The target is a thioesterase from an Acidobacteriota bacterium.

Target sequence: MEDLLKGFPVVVEQPLNWGDMDMHGHINNVWLFRYIENARIAYYEAIGKHQHEQASGTSFVLAATSCTFKSALVYPDVAVVGARIEEILTDRAVMGYRVVSREHHRVAAEARATLVSYDYAKGEKVVFPEVLTQRIHALEGKSYRGKEQQR

Starting minibinder: MRFRFRFYDEEAGLELKIEMVWDENGELDEFYAMRFYAGDPDLFEVLLEIAAAVQDLMEQGYSNEEMQAEAERILEEYLQ

The predicted pose of the binder on its target:
């Protein structure tokens, strides 16, 4: 279990709900995005994102997500979701996720989300906040500076 | 099998993409979703709703054209 989530500083657990299974006898893979969302929120809490937003008036926009599904989740089980920041660019960050079955000790999915720093009042992207970068660095124990944004 | 959905509205500045890839057993293998408009944060939830509906149709053996039509119906209802 620990080796499957090595390198993920934030980990949340989501007991599967029987009602989330589809007629084929496993969790509908679209529900994994809800489990991933829980891990994303937990990461935000760990870096004090809400406090920063109250002070600055900025937030993140979920601009893209991707997921590779590797194995099915079947009730009863617990989805254990790791979240980490993989990259910080000028106006965005890439968060990575790994979803693991606790009962079967295997990877169910790997995912990513692109989180754009955004000022909702002005309707525009803004520079990724340095204070959040520093907190992310502290949480993960590594630096993300050294890459230019590429488009 | 592969399903690709794209919606583009230049006047609204809105572009949406979904890609879903299934393996030989009909299980979802890859998923990608993107939007190019920073407006309504709930729009991504609609893309997930579309993905769930398309998955159901695929499992029932509906055609790509029918999956496209359903995706369009869901998105159009939301945009109203």
């Amino acid at each position: 279990m620990e080796d499957l989530l090595k390198g993920f500083p934030v980990v949340v657990e989501q007991p599967l709900n029987w009602g989330d299974m589809d007629m084929h006898g496993h969790i509908n893979n679209v529900w994994l995005f809800r489990y991933i969302e829980n891990a994303r929120i937990a990461y935000y809490e760990a870096i004090g994102k809400h406090q920063h937003e109250q002070a600055s008036g900025t937030s993140f926009v979920l601009a893209a997500t991707s997921c590779t599904f590797k194995s099915a989740l079947v009730y009863p089980d617990v989805a254990v979701v790791g979240a980490r920041i993989e990259e910080i660019l000028t106006d965005r960050a890439v968060m990575g996720y790994r979803v693991v079955s606790r009962e079967h000790h295997r990877v169910a999915a790997e995912a990513r989300a692109t989180l754009v720093s955004y000022d909702y009042a002005k309707g525009e992207k803004v520079v990724f906040p340095e204070v959040l970068t520093q907190r992310i660095h502290a949480l993960e124990g590594k630096s993300y500076r050294g890459k230019e944004q590429q488009r | 099998m592969r399903f690709r959905f794209r919606f583009y509205d230049e006047e609204a500045g809105l572009e949406l993409k979904i890609e879903m890839v299934w393996d030989e057993n009909g299980e979802l293998d890859e998923f990608y979703a993107m939007r190019f408009y920073a407006g309504d944060p709930d729009l991504f939830e609609v893309l997930l709703e579309i993905a769930a509906a398309v998955q159901d149709l695929m499992e029932q053996g509906y055609s790509n054209e029918e999956m496209q039509a359903e995706a369009e119906r869901i998105l159009e209802e939301y945009l109203q």

All structures and binding outcomes described here come from computation, not from experimental measurement.

Once F31->P is made, the predicted interaction with the target is weakened. In the starting design, our first baseline, binder strand residue F31 packs against the target's F33, T65 and F69 and forms a backbone hydrogen bond with its C67. Proline only grazes target N29 and F69. The pose shifts, and the backbone bond to target F69 passes from binder D29 to Y32. Proline has neither an aromatic ring nor an amide hydrogen, so it probably compromises both packing and strand pairing.

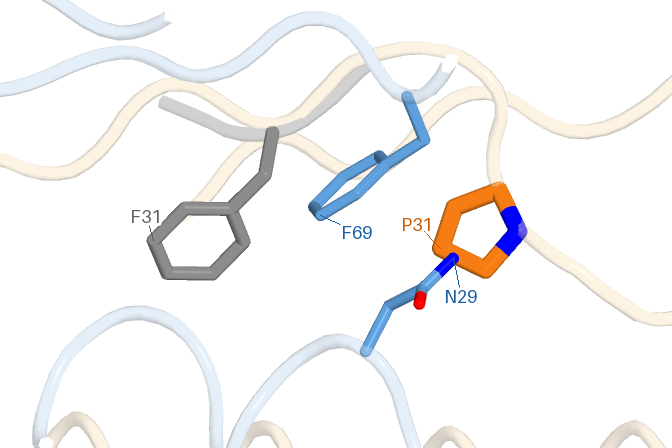
F31->P near target N29 and F69, with the old binder laid onto the new pose, the old side chain gray, the new one orange and target residues blue. Throughout, dashed lines are the polar contacts of just the one model drawn; a bond that most other predictions lack is treated as absent in the text.

The A52->F change is predicted to help greatly. Alanine at this position in the binder's first helix scarcely reaches target V30, whereas phenylalanine lies against N28, V30 and W31. Binder L48 also gains contact with target R34, while binder F31 and F44 lose contact with target F69 and T65, respectively. The ring appears to cover a largely hydrophobic patch that alanine leaves open. This mutant becomes the baseline.

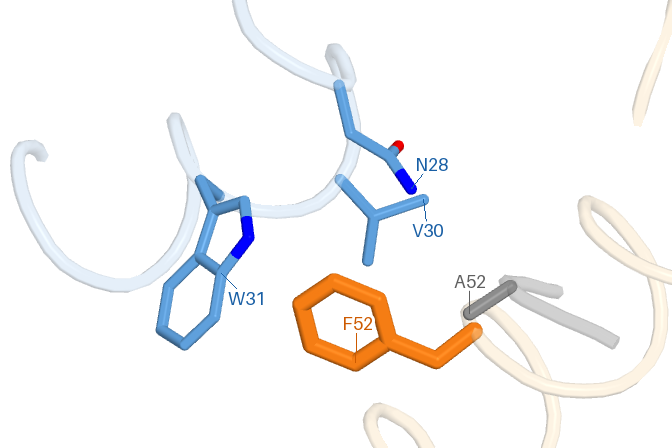
A52->F beside target N28, V30 and W31.

On a first look at the prediction, E45->L hurts binding badly. Binder E45, in the same helix, forms a salt bridge with target R34, although it also sits near the negative charge of target E37. Leucine removes both interactions and makes only glancing contact with R34. The salt bridge seems to be worth much more than relief from the repulsion, even with binder F31 regaining its contact with target F69.

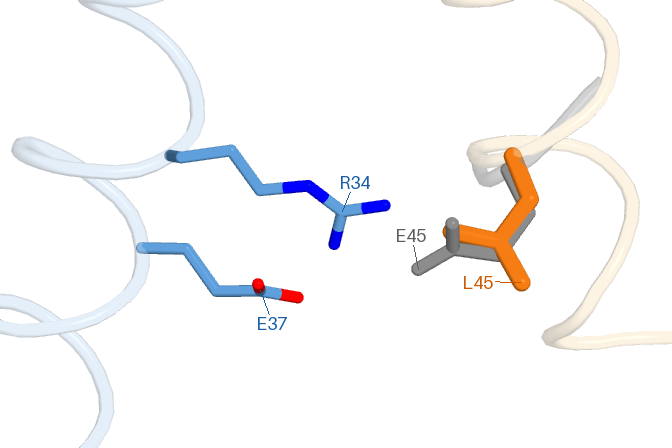
E45->L with target R34 and E37.

F52->L yields a binder that is expected to grip the target less firmly than the baseline does. Leucine still rests on target V30 and W31 but does not reach N28. Nearby, binder L48 trades its contacts with target F33 and R34 for contact with V30. Hydrophobicity alone is apparently not enough at position 52, where a broad, flat ring covers the surface better than a branched chain.

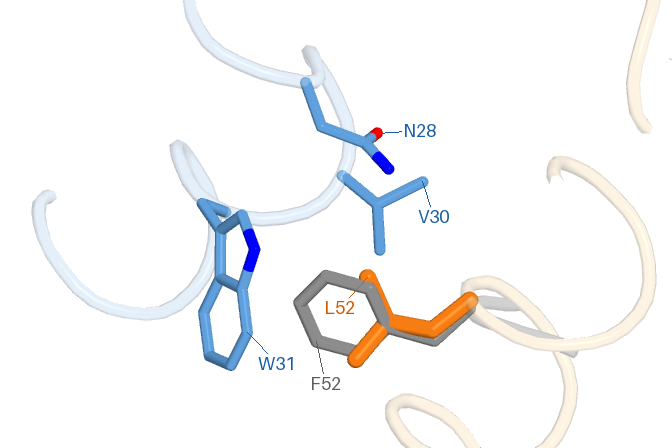
F52->L next to target N28, V30 and W31.

In comparison with the baseline, the binder carrying F52->E shows a large loss of predicted affinity. The ring's packing on target N28, V30 and W31 gives way to a faint touch on the latter two, and binder L48 loses target R34. Binder F31 and F44 recover contacts with target F69 and T65, but these do not compensate. A carboxylate prefers water, which likely makes it a poor partner for valine and tryptophan.

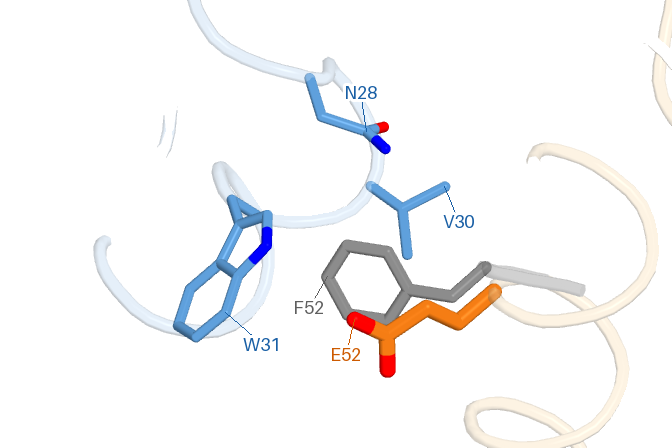
F52->E alongside target N28, V30 and W31.

The R35->M mutant's computed affinity is higher than that of the baseline. Binder strand residue R35 packs on target A63 and shares a backbone hydrogen bond with it. Methionine keeps both and extends the packing to target L62. Elsewhere, binder Q55 comes to rest on target V30, and binder M34 loses target A64. A flexible, uncharged side chain plausibly suits this nonpolar stretch better than arginine does. The baseline now carries A52->F/R35->M.

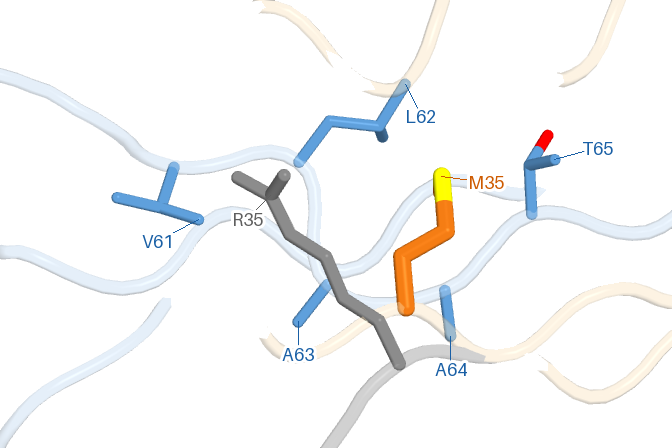
R35->M along target V61, L62, A63, A64 and T65.

With E59->H in place, the modelled interaction is about as strong as in the baseline. Binder helix residue E59 lies near the like charge of D22 in a target loop. Histidine removes that pairing and packs on target H24, while binder Q55 exchanges its contact with target V30 for a hydrogen bond to N28. These changes either cancel or matter little, and the substitution is not kept.

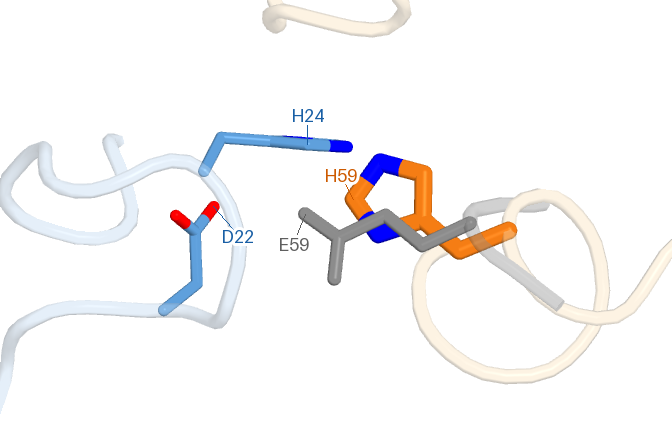
E59->H near target D22 and H24.

The D29->E change seems to do little to predicted binding. Binder strand residue D29 meets target F69 through a backbone hydrogen bond, which glutamate preserves. Lengthening the side chain adds no contact, so the two acids appear interchangeable here.

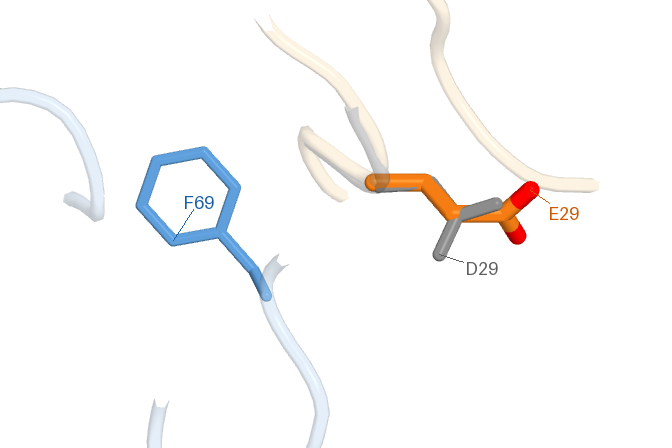
D29->E opposite target F69.

D29->V also looks neutral in the prediction. Valine removes the charge and adds a branched side chain well suited to strands, yet the contact is still the same backbone bond to target F69. Binder position 29 seems to contribute through its main chain, and the baseline retains aspartate.

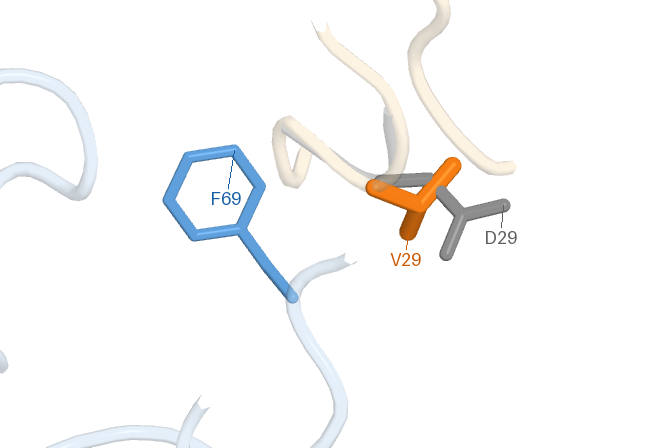
D29->V across from target F69.

E59->L gives a binder predicted to hold the target about as firmly as the baseline. Leucine packs against target D22, where glutamate had placed a like charge. As with histidine, removing the apparent repulsion brings no clear gain, perhaps because water already screens the charges.

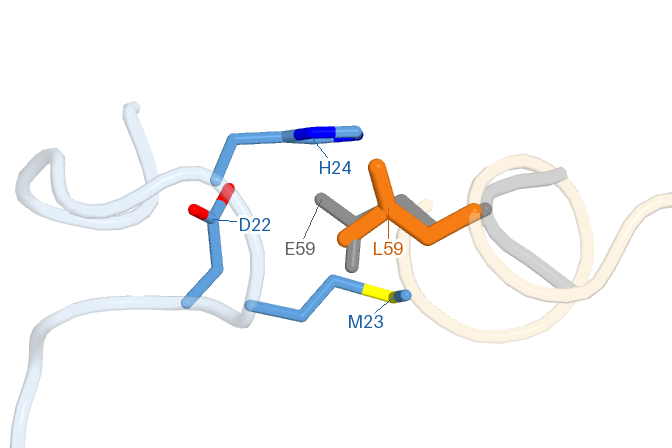
E59->L beside target D22, M23 and H24.

Relative to the baseline, the binder carrying F52->G suffers a steep drop in computed affinity. With no side chain, glycine gives up the packing on target N28 and W31 and is left only brushing V30. Glycine can also destabilize a helix, but the lost packing is the likelier common cause, since alanine and glutamate also cover this patch poorly and fare much worse than phenylalanine.

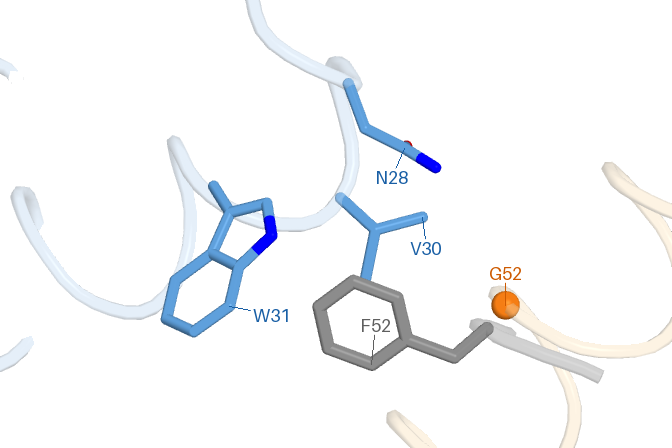
F52->G with target N28, V30 and W31.

The predicted affinity of the A33->D mutant is lower than the baseline's. Binder strand residue A33 pairs with target T65 through a backbone hydrogen bond. Aspartate retains that bond, packs on T65 and adds hydrogen bonding to both its side chain and its backbone. The new contacts do not themselves explain the decline. One possibility is that crowding and the cost of stripping water from a charge outweigh them.

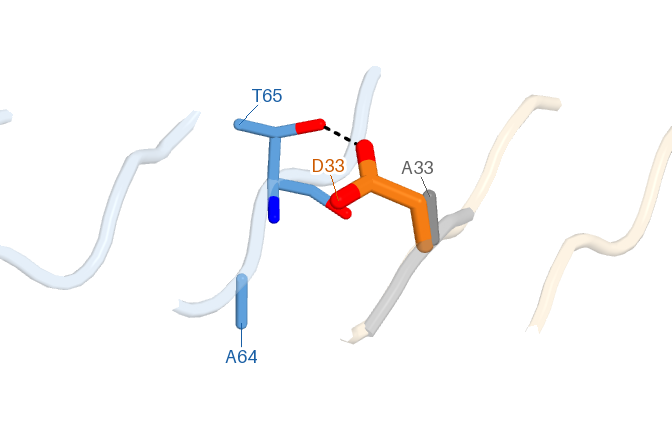
A33->D against target A64 and T65.

Once A33->L is introduced, the predicted interaction is severely undermined. Leucine keeps alanine's backbone bond to target T65 and adds packing on that residue, but binder F44 loses contact with target E37. Since a charged and a nonpolar replacement both fare worse, size is the likely shared problem. There may be little room beside T65, so that a larger residue disturbs the fit.

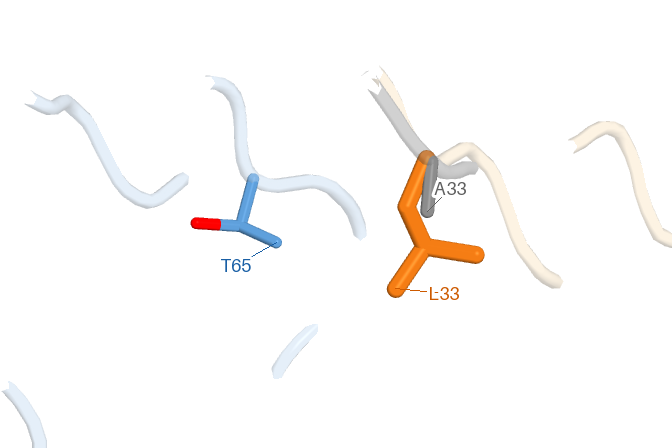
A33->L against target T65.

The L48->R change is expected to do serious harm. Binder helix residue L48 packs on target F33 and R34. Arginine keeps the F33 contact and forms a salt bridge with target E37, but it also brings a positive charge close to target R34. Binder E45 loses its salt bridge to R34, along with its proximity to E37. As with E45->L, the loss of that bridge accompanies a large decline, and the new one evidently cannot offset the disruption.

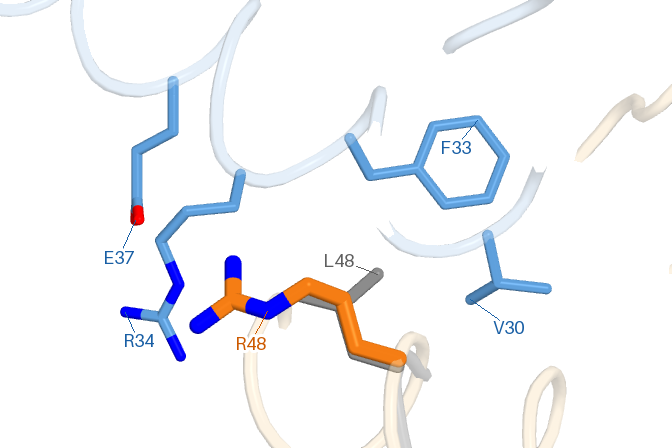
L48->R among target V30, F33, R34 and E37.

In the model, F31->Q appears to hurt binding. Like phenylalanine, glutamine at this binder position packs on target F33 and makes the backbone hydrogen bond to target C67, so the contacts offer no direct explanation. Taken with the proline mutant, the result suggests that the aromatic ring itself matters, perhaps by packing more snugly against F33.

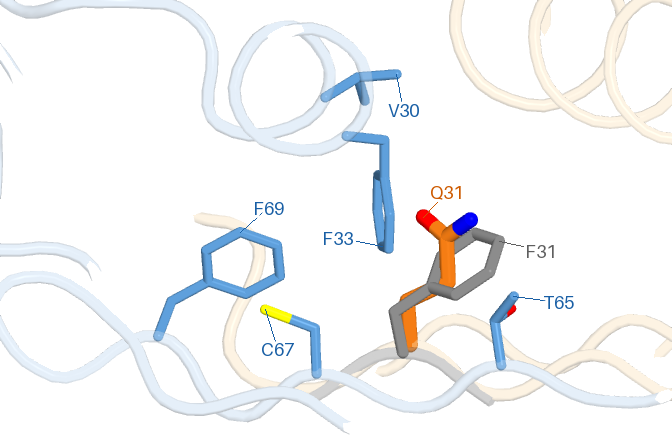
F31->Q amid target V30, F33, T65, C67 and F69.

E59->D produces a binder whose computed grip roughly matches the baseline's. The shorter acid remains near target D22, and binder Q55 loses its contact with target V30 at no evident cost. Glutamate, aspartate, histidine and leucine all perform similarly, which suggests that binder position 59 contributes little.

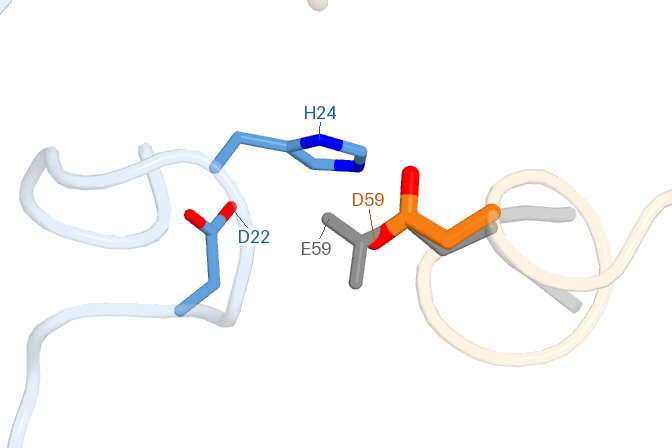
E59->D near target D22 and H24.

Compared with the baseline, the binder carrying F52->Y shows a loss of predicted affinity. Tyrosine packs on target V30 and W31 but loses phenylalanine's contact with N28, and binder Q55 no longer rests on V30. The added hydroxyl gains no hydrogen bond to the target and may push the ring out of position. Leucine also misses N28 and falls short, which points to the value of covering the whole patch.

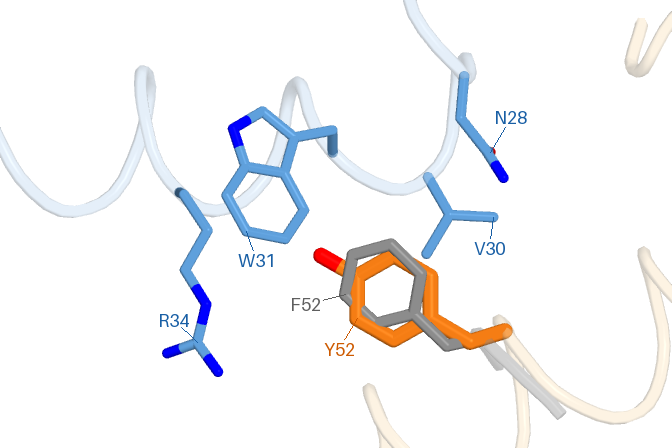
F52->Y with target N28, V30, W31 and R34.

The best design overall carries A52->F/R35->M. It has a confidently modelled interface and is predicted to bind far better than the starting design.

Final sequence: MRFRFRFYDEEAGLELKIEMVWDENGELDEFYAMMFYAGDPDLFEVLLEIAFAVQDLMEQGYSNEEMQAEAERILEEYLQ

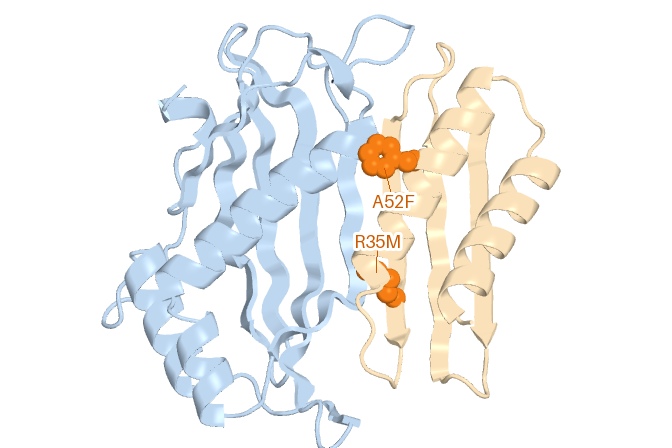
The final complex, with the target pale blue, the binder pale orange and the substituted side chains M35 and F52 as orange spheres.

For this target, the predictions favor a binder that pairs a strand with the target's exposed strand edge and lays a helix over the neighboring helical surface. Along the strand, binder positions 29, 31, 33 and 35 make backbone hydrogen bonds to target F69, C67, T65 and A63, respectively. Position 31 does best with phenylalanine against target F33, position 33 with a small alanine, and position 35 with a nonpolar methionine reaching target L62 and A63.

On the binder's helix, the predictions strongly favor phenylalanine at position 52, covering target N28, V30 and W31. They also favor glutamate at 45 for the salt bridge to target R34, and leucine at 48 for packing on target F33 and R34. Binder positions 29 and 59 tolerate every replacement tried. The changes to avoid are proline or glutamine at 31, larger side chains at 33, loss of the acid at 45, a positive charge at 48, and smaller or more polar residues at 52. An added hydrogen bond or salt bridge is no assurance of better predicted binding if the new side chain fits its surroundings poorly.